# Side-chain changes in a minibinder against a HepT-like protein

Target, a HepT-like ribonuclease domain-containing protein from Brevibacterium: MDFDRANIRTELRAILRRTQSVAATAREEFSDGTASYDIAGIAIIRLASLTERAEFAIWMKLLTKDEVLSIRATRNIVAHAGYASMDDDRFWDTVTKRVPELIERLLSSEE

Starting binder, a minibinder of 78 residues: DEEQIEALKDSENKSLYEVFLLMKDAESFQQLIEALEEALEELKDEDDEESKKAKKVIRMVVKVVKKRRDAARRAERQ

Backbone model:
């Protein structure tokens, strides 16, 4: 049994569910100060943290350096800018399209 | 330099291009600069061709984003 791999997969699924929750809301309700915006921010923060764990190294091979940098840079903006310093249309697209596609790739690679 | 950023759109660095588009103000530019500099530090001892390419692109983007940050700060001067 590989608890580390199971834990990583559980976290990936939890992040995916958060992005799906955001996608289920109206784009018009997506702005700083709303619940879906906070959930989107948390999803990015958790994903970036996941890429920084030693046990994630196997999955890092399925990500390009560009993708990892993008995740971590977005986390820096989300965590530290703290006010609508982001283009909300781009952030919505990142959370509801790009991140789910990335997570699906990671989940499909090991069954 | 702006042409070099635009070239990222259809390249292996398209995700970084998307982050570049995400930013609206000097603070977000500063946060991207910090993430890029951290990435350069992580790559400092990696000498394979992919890492060399990545560092070159990251250094170029840092240079452009610093100019944008400085311009944004001038525009936001109050």
């Amino acid at each position: 049994m590989d608890f580390d791999r199971a834990n990583i997969r559980t976290e990936l699924r939890a992040i995916l569910r958060r992005t799906q929750s955001v996608a289920a809301t109206a784009r018009e309700e997506f702005s700083d100060g709303t619940a879906s915006y906070d959930i989107a921010g948390i999803a990015i923060i958790r994903l970036a943290s996941l890429t920084e764990r030693a046990e994630f190294a196997i999955w890092m091979k399925l990500l390009t350096k560009d993708e990892v940098l993008s995740i971590r840079a977005t986390r820096n903006i989300v965590a530290h800018a703290g006010y609508a310093s982001m283009d909300d249309d781009r952030f919505w697209d990142t959370v509801t399209k790009r991140v789910p596609e990335l997570i699906e790739r990671l989940l499909s690679s090991e069954e | 330099d702006e042409e070099q950023i635009e070239a990222l759109k259809d390249s292996e660095n398209k995700s970084l291009y998307e982050v570049f588009l995400l930013m609206k103000d000097a603070e977000s530019f500063q946060q991207l600069i910090e993430a890029l500099e951290e990435a350069l530090e992580e790559l400092k001892d990696e000498d394979d061709e992919e890492s060399k390419k990545a560092k070159k692109v990251i250094r170029m983007v840092v240079k452009v984003v610093k100019k944008r940050r400085d311009a944004a700060r001038r525009a936001e001067r109050q």

The site spans the target's helical stretch from K65 to H80, a loop containing S85, M86 and D87, and a further helix bearing R90, F91 and R98. The binder meets it mainly with helix 2, helix 3 and the loop between them, while helix 4 reaches target L69.

All structures and outcomes here are computed rather than measured, with each effect judged by comparing the scores of predicted interfaces. Every round modifies the current lead, meaning the best design so far.

## The binder's central loop and the end of helix 2

Round 1 changes D to L at position 25, in the binder's central loop, and the result is far inferior by the score. Binder D25 lies against target S85 and hydrogen bonds to it, whereas the L25 variant cannot be placed reliably on the target. A leucine side chain cannot form hydrogen bonds, which suggests that this spot needs a polar group. The starting design remains the current lead.

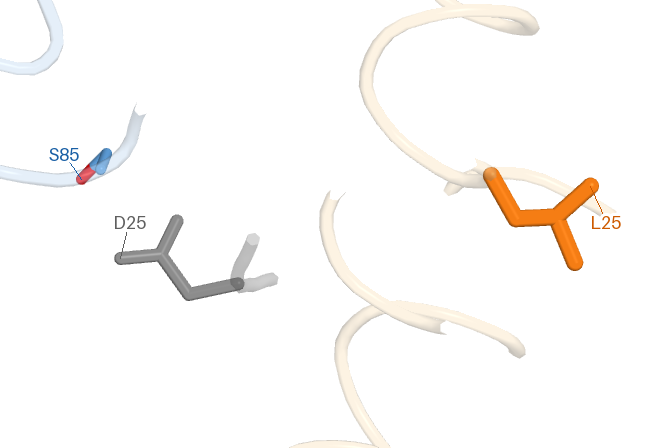
D to L at binder position 25 beside target S85, with the variant laid onto the earlier pose, the old side chain in gray, the new one in orange and the target in blue. Dashes in these pictures mark polar contacts in a single prediction; the description keeps to bonds found in a majority of the models.

Round 2, L to V at position 22 in helix 2, is also far inferior and is dropped. Binder L22 nestles against target T74, R90 and F91, and its backbone hydrogen bonds to that of target D87. With valine, the prediction finds no dependable binding arrangement. Valine is shorter and branches closer to the backbone, so it probably cannot fill the same space.

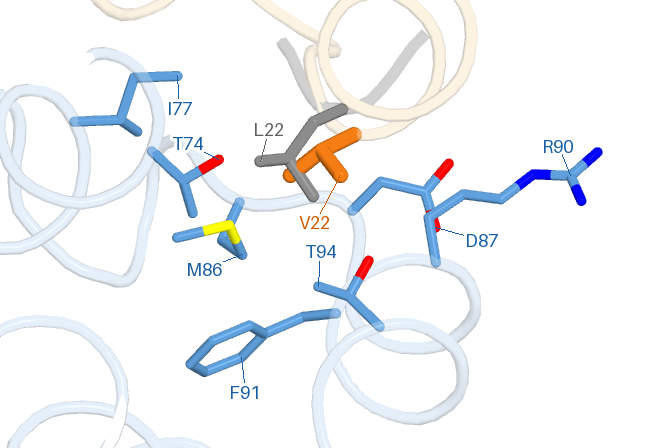
L to V at binder position 22, among target T74, I77, M86, D87, R90, F91 and T94.

In round 3, M to L at position 23 in the central loop proves far superior by the score. Binder M23 only grazes target I77 and S85, while L23 settles against I77. Leucine is less flexible than methionine and may offer a steadier nonpolar surface to this isoleucine. The variant becomes the current lead.

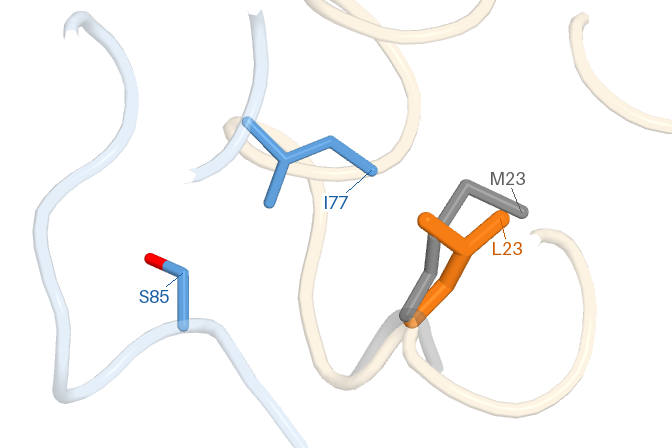
M to L at binder position 23, with target I77 and S85.

## Along the target helix from K65 to N76

Round 4 changes A to F at position 54 in helix 4, giving a design that is superior by the score. Binder A54 has no lasting contact with the target, but F54 reaches target K65, D66 and L69. Binder A39 also gains contact with target L69, while packing is lost between binder L22, A35 and E50 and target T74, N76 and K65, respectively. The ring plausibly covers enough nonpolar surface to outweigh those losses, and F54 is carried forward.

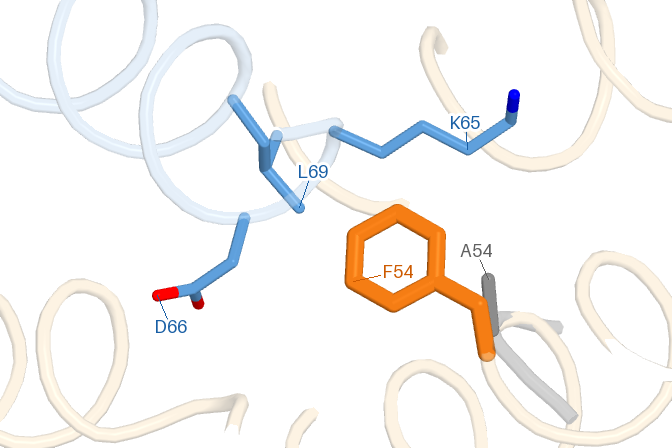
A to F at binder position 54, with target K65, D66 and L69.

Changing E to F at position 34 in helix 3, in round 5, leaves the score about level. Both side chains merely brush target N76. An aromatic ring seems to offer little where it has so little to rest on, and the current lead keeps E34.

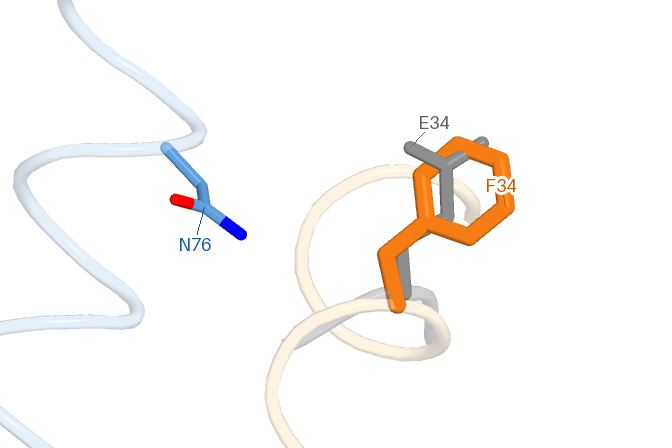
E to F at binder position 34, near target N76.

Round 6 changes A to W at position 39, also in helix 3, and is far inferior by the score. Binder A39 touches target L69. W39 presses against target K65, V68, L69 and R72 and hydrogen bonds to the K65 backbone. The added contacts do not explain the decline, though so large a ring may disturb how the helices sit together. The alanine stays.

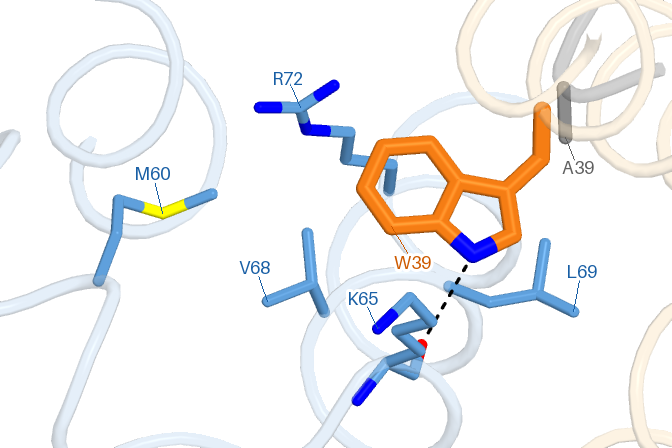
A to W at binder position 39, with target M60, K65, V68, L69 and R72.

Round 7 combines D to S at position 25 in the central loop with L to F at position 36 in helix 3, and the pair is superior by the score. Binder S25 preserves the hydrogen bond and packing with target S85, consistent with a need for polarity there. Binder F36 keeps leucine's contact with target L69 and extends to target A73.

Elsewhere, binder S28 gains packing with target I77, and binder S51 gains a hydrogen bond to target K65. Binder L16 trades backbone hydrogen bonds to target D66 and S70 for packing against D66. Broader coverage by the ring could help, as could removing a negative charge near target D87, but neither change is tested alone. Both enter the current lead.

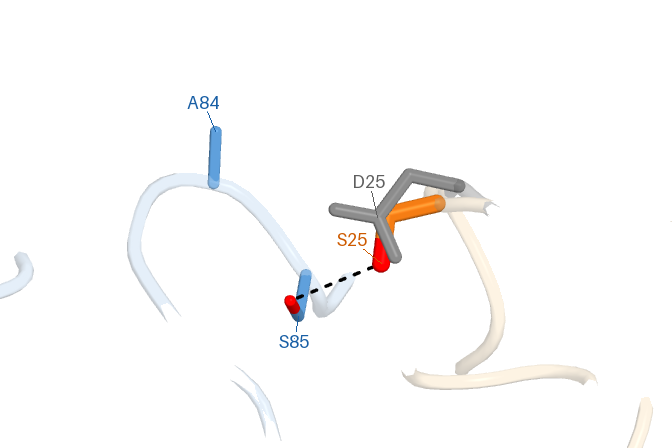
D to S at binder position 25, with target A84 and S85.

## The start of helix 2, near target D66 and R98

In round 8, L to I at position 16 in helix 2 scores about the same as the current lead. Binder L16 rests on target D66 and L69. I16 keeps the L69 contact and meets D66 through a backbone hydrogen bond instead, while binder E18 gains a salt bridge to target R90. Either isomer appears able to cover target L69, and L16 is retained.

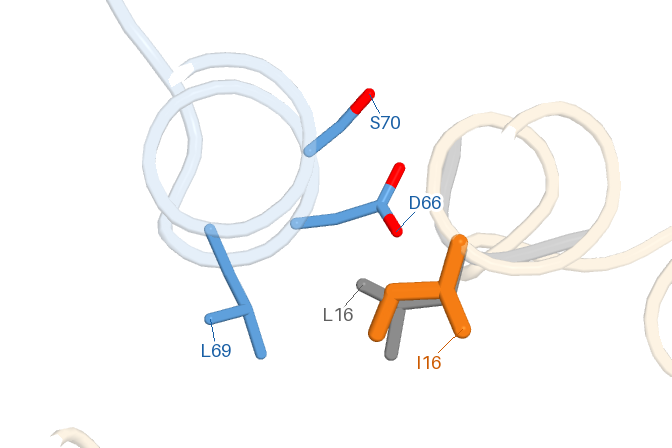
L to I at binder position 16, with target D66, L69 and S70.

Round 9 changes E to L at position 18 in helix 2, and by the score this is far inferior. Both side chains lie against target R98, and binder S28 loses its contact with target I77. A likely cause is the loss of negative charge near target R90 and R98. Binder E18 forms salt bridges with both in the starting design, and attraction can persist without a steady bridge. The change is discarded.

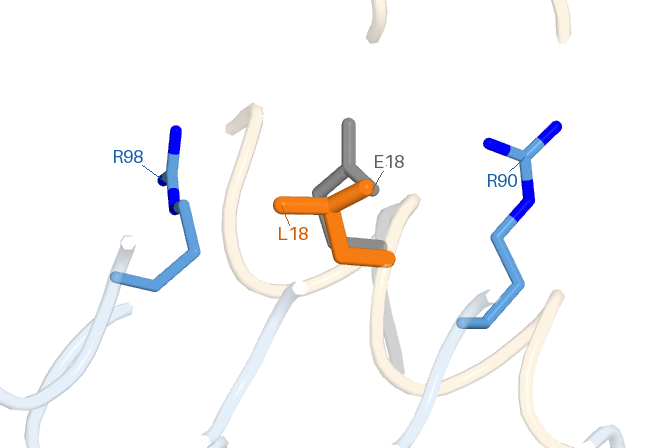
E to L at binder position 18, with target R90 and R98.

Round 10 pairs E to V at position 12 with N to D at position 13, in the loop before helix 2, and comes out far inferior. Both original residues only skim target D66. Binder V12 makes no stable contact, and binder D13 brings its negative charge up against that aspartate. Binder S15 loses its hydrogen bonds to target D66, binder S28 leaves target I77, and binder L43 gains contact with target K65. Charge repulsion is a reasonable explanation, although the valine may contribute. Neither change is kept.

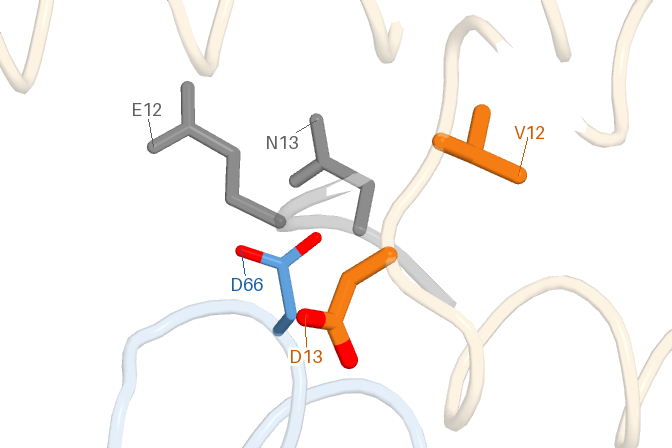
E to V at binder position 12 and N to D at position 13, with target D66.

With S to N at position 15 in helix 2, round 11 leaves the score essentially unchanged. Binder N15 keeps serine's hydrogen bonds to target D66 and its packing with target D66 and E67. It loses the backbone bond to target S70 but adds a hydrogen bond to target R98. Binder E18, Q31 and A35 gain contacts with target R90, A81 and N76, respectively, while binder S28 loses target I77. The exchanges apparently balance, and S15 stays.

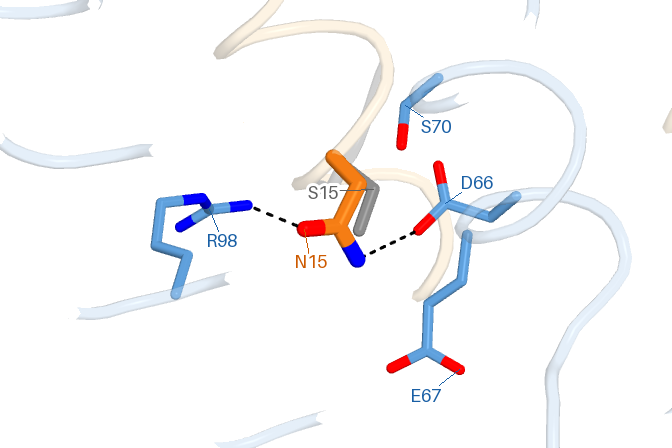
S to N at binder position 15, with target D66, E67, S70 and R98.

## Helix 4 and the two ends of the site

Round 12 changes A to E at position 71 in helix 4 and is on a par with the current lead. Neither residue makes sustained contact with the target, which probably explains why the added charge matters so little. The change is not adopted.

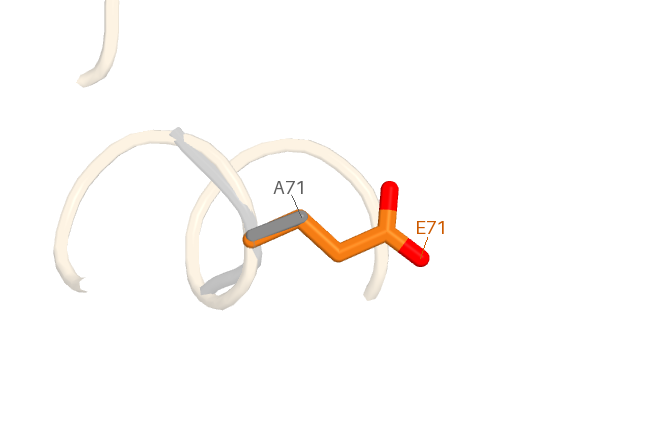
A to E at binder position 71, with no target residue close enough to be drawn.

In round 13, N to F at position 13 in the loop before helix 2 accompanies S to D at position 51 in helix 4, and the score holds about steady. Binder F13, like the asparagine, hardly reaches target D66. Binder D51 replaces serine's hydrogen bond to target K65 with a salt bridge. A charge pair must compete with water and may offer no advantage here, although the two changes could also offset each other. The current lead stands.

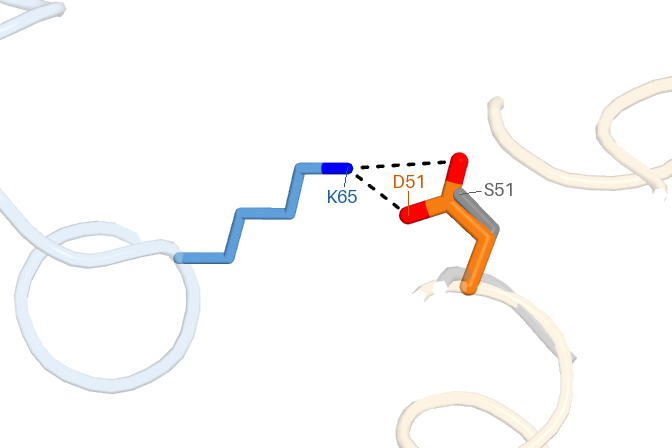
S to D at binder position 51, with target K65.

Round 14, S to A at position 28 in helix 3, makes no appreciable difference to the score. Binder A28 still sits against target S85 but lacks serine's hydrogen bond to the S85 backbone and its contact with target I77. Those interactions therefore look dispensable, so losing the I77 contact is unlikely to explain rounds 9 and 10 by itself. The current lead keeps S28.

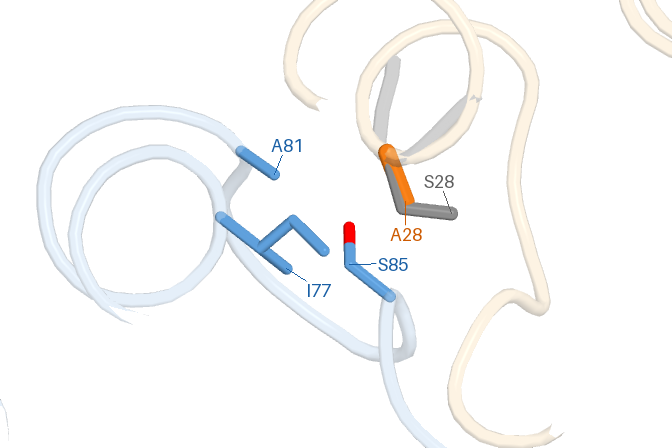
S to A at binder position 28, with target I77, A81 and S85.

Round 15 joins S to N at position 15 in helix 2 with A to G at position 39 in helix 3, and roughly ties the current lead. Binder N15 holds the hydrogen bonds to target D66 and S70 but loses contact with target E67, and binder G39 scarcely meets target L69. Binder L16 swaps its packing against target D66 for backbone bonds to D66 and S70, and binder E18 bridges to target R90. Binder S28 and S51 lose their respective contacts with target I77 and K65. Neither change is kept, but position 39 appears to tolerate shrinking better than a large increase in bulk.

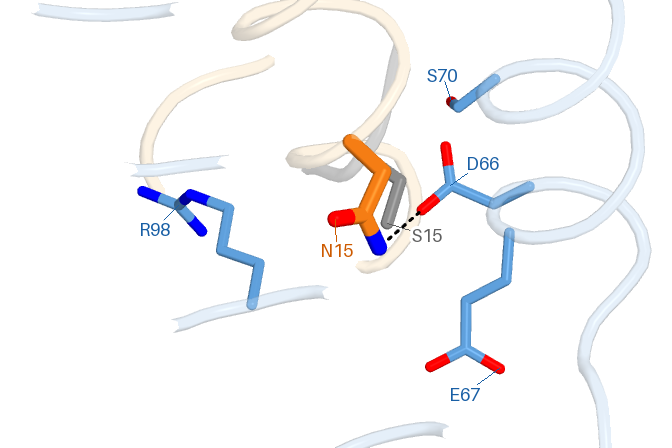
S to N at binder position 15, shown beside target D66, E67, S70 and R98.

Changing L to D at position 22 in helix 2 makes round 16 far inferior by the score. In the current lead, binder L22 lies against target R90 and F91 and shares a backbone hydrogen bond with target D87. The aspartate variant yields no trustworthy placement. Together with the valine result, this suggests that the position needs both leucine's reach and its nonpolar character. L22 remains.

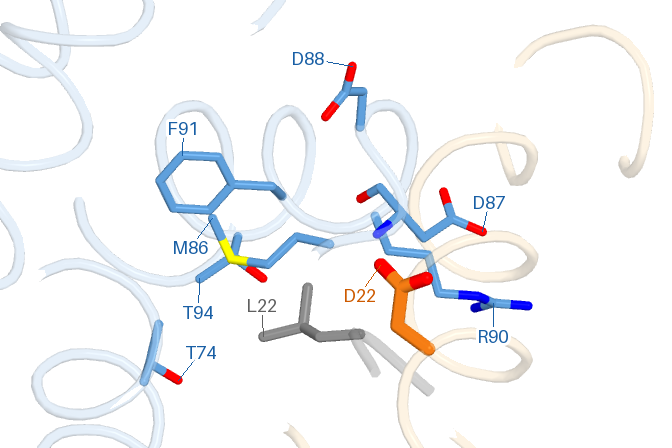
L to D at binder position 22, laid onto the earlier pose, among target T74, M86, D87, D88, R90, F91 and T94.

Round 17 changes V to S at position 65 in helix 4, with a score comparable to the current lead's. Neither side chain engages the target consistently. Binder K14 comes close to the like charge of target R98, and binder E42 loses its salt bridge to target R72, both without evident cost. The change is left behind.

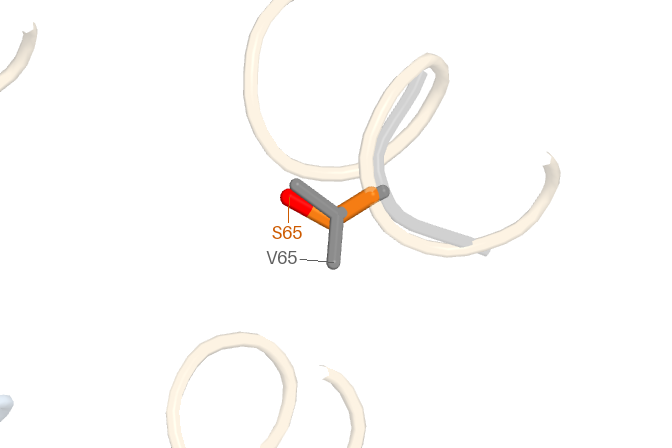
V to S at binder position 65, with no target residue near enough to show.

Round 18 combines S to K at position 15 in helix 2 with S to D at position 51 in helix 4, and is far inferior by the score. Binder K15 keeps the packing with target D66 and E67 and the backbone bond to D66, but loses the side-chain hydrogen bond to D66 and the backbone bond to target S70. Binder D51 again bridges to target K65, and binder S28 loses target I77.

Because D51 is tolerated in round 13, suspicion falls on the lysine, though it is never tested alone. A short hydrogen-bonding side chain may suit target D66 better than a long one of opposite charge. The current lead is unchanged.

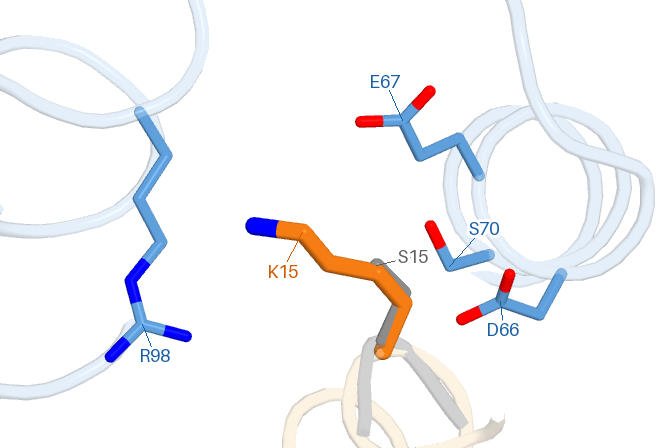
S to K at binder position 15, with target D66, E67, S70 and R98.

## The whole interface

The best design is the one from round 7, which is far superior to the start by the score and has a confidently predicted interface. It carries M to L at position 23, D to S at position 25, L to F at position 36 and A to F at position 54.

Final binder: DEEQIEALKDSENKSLYEVFLLLKSAESFQQLIEAFEEALEELKDEDDEESKKFKKVIRMVVKVVKKRRDAARRAERQ

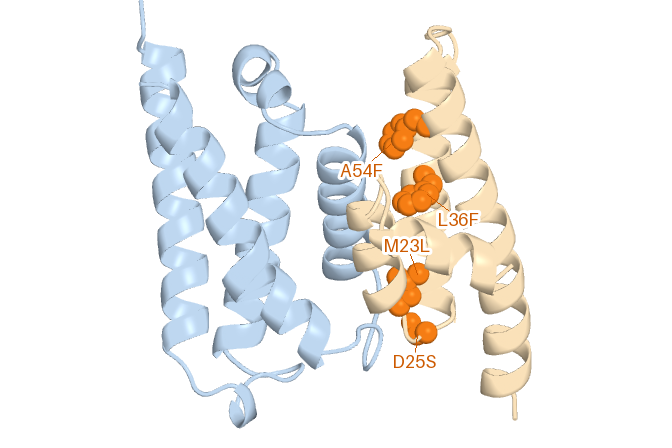
The final complex, with the target in pale blue, the binder in pale orange and the side chains that differ from the start as orange spheres.

The predictions favor nonpolar side chains sized to the space available. Binder L22 fits against target R90 and F91, and binder L23 against target I77. Around target L69, they favor phenylalanine at binder position 54, leucine or isoleucine at 16 and a small residue at 39. Binder F36 joins this cluster, although its benefit is seen only together with S25.

On either side of that packing, the predictions favor compact polar residues: serine or asparagine at binder position 15 to hydrogen bond with target D66, and serine or aspartate at 25 to do so with target S85. They also favor glutamate at binder position 18, near target R90 and R98.

The binder changes they disfavor are a shorter or acidic residue at 22, leucine at 18 or 25, and tryptophan at 39. On the less certain evidence of paired changes, aspartate at 13 and lysine at 15, both beside target D66, are also best avoided.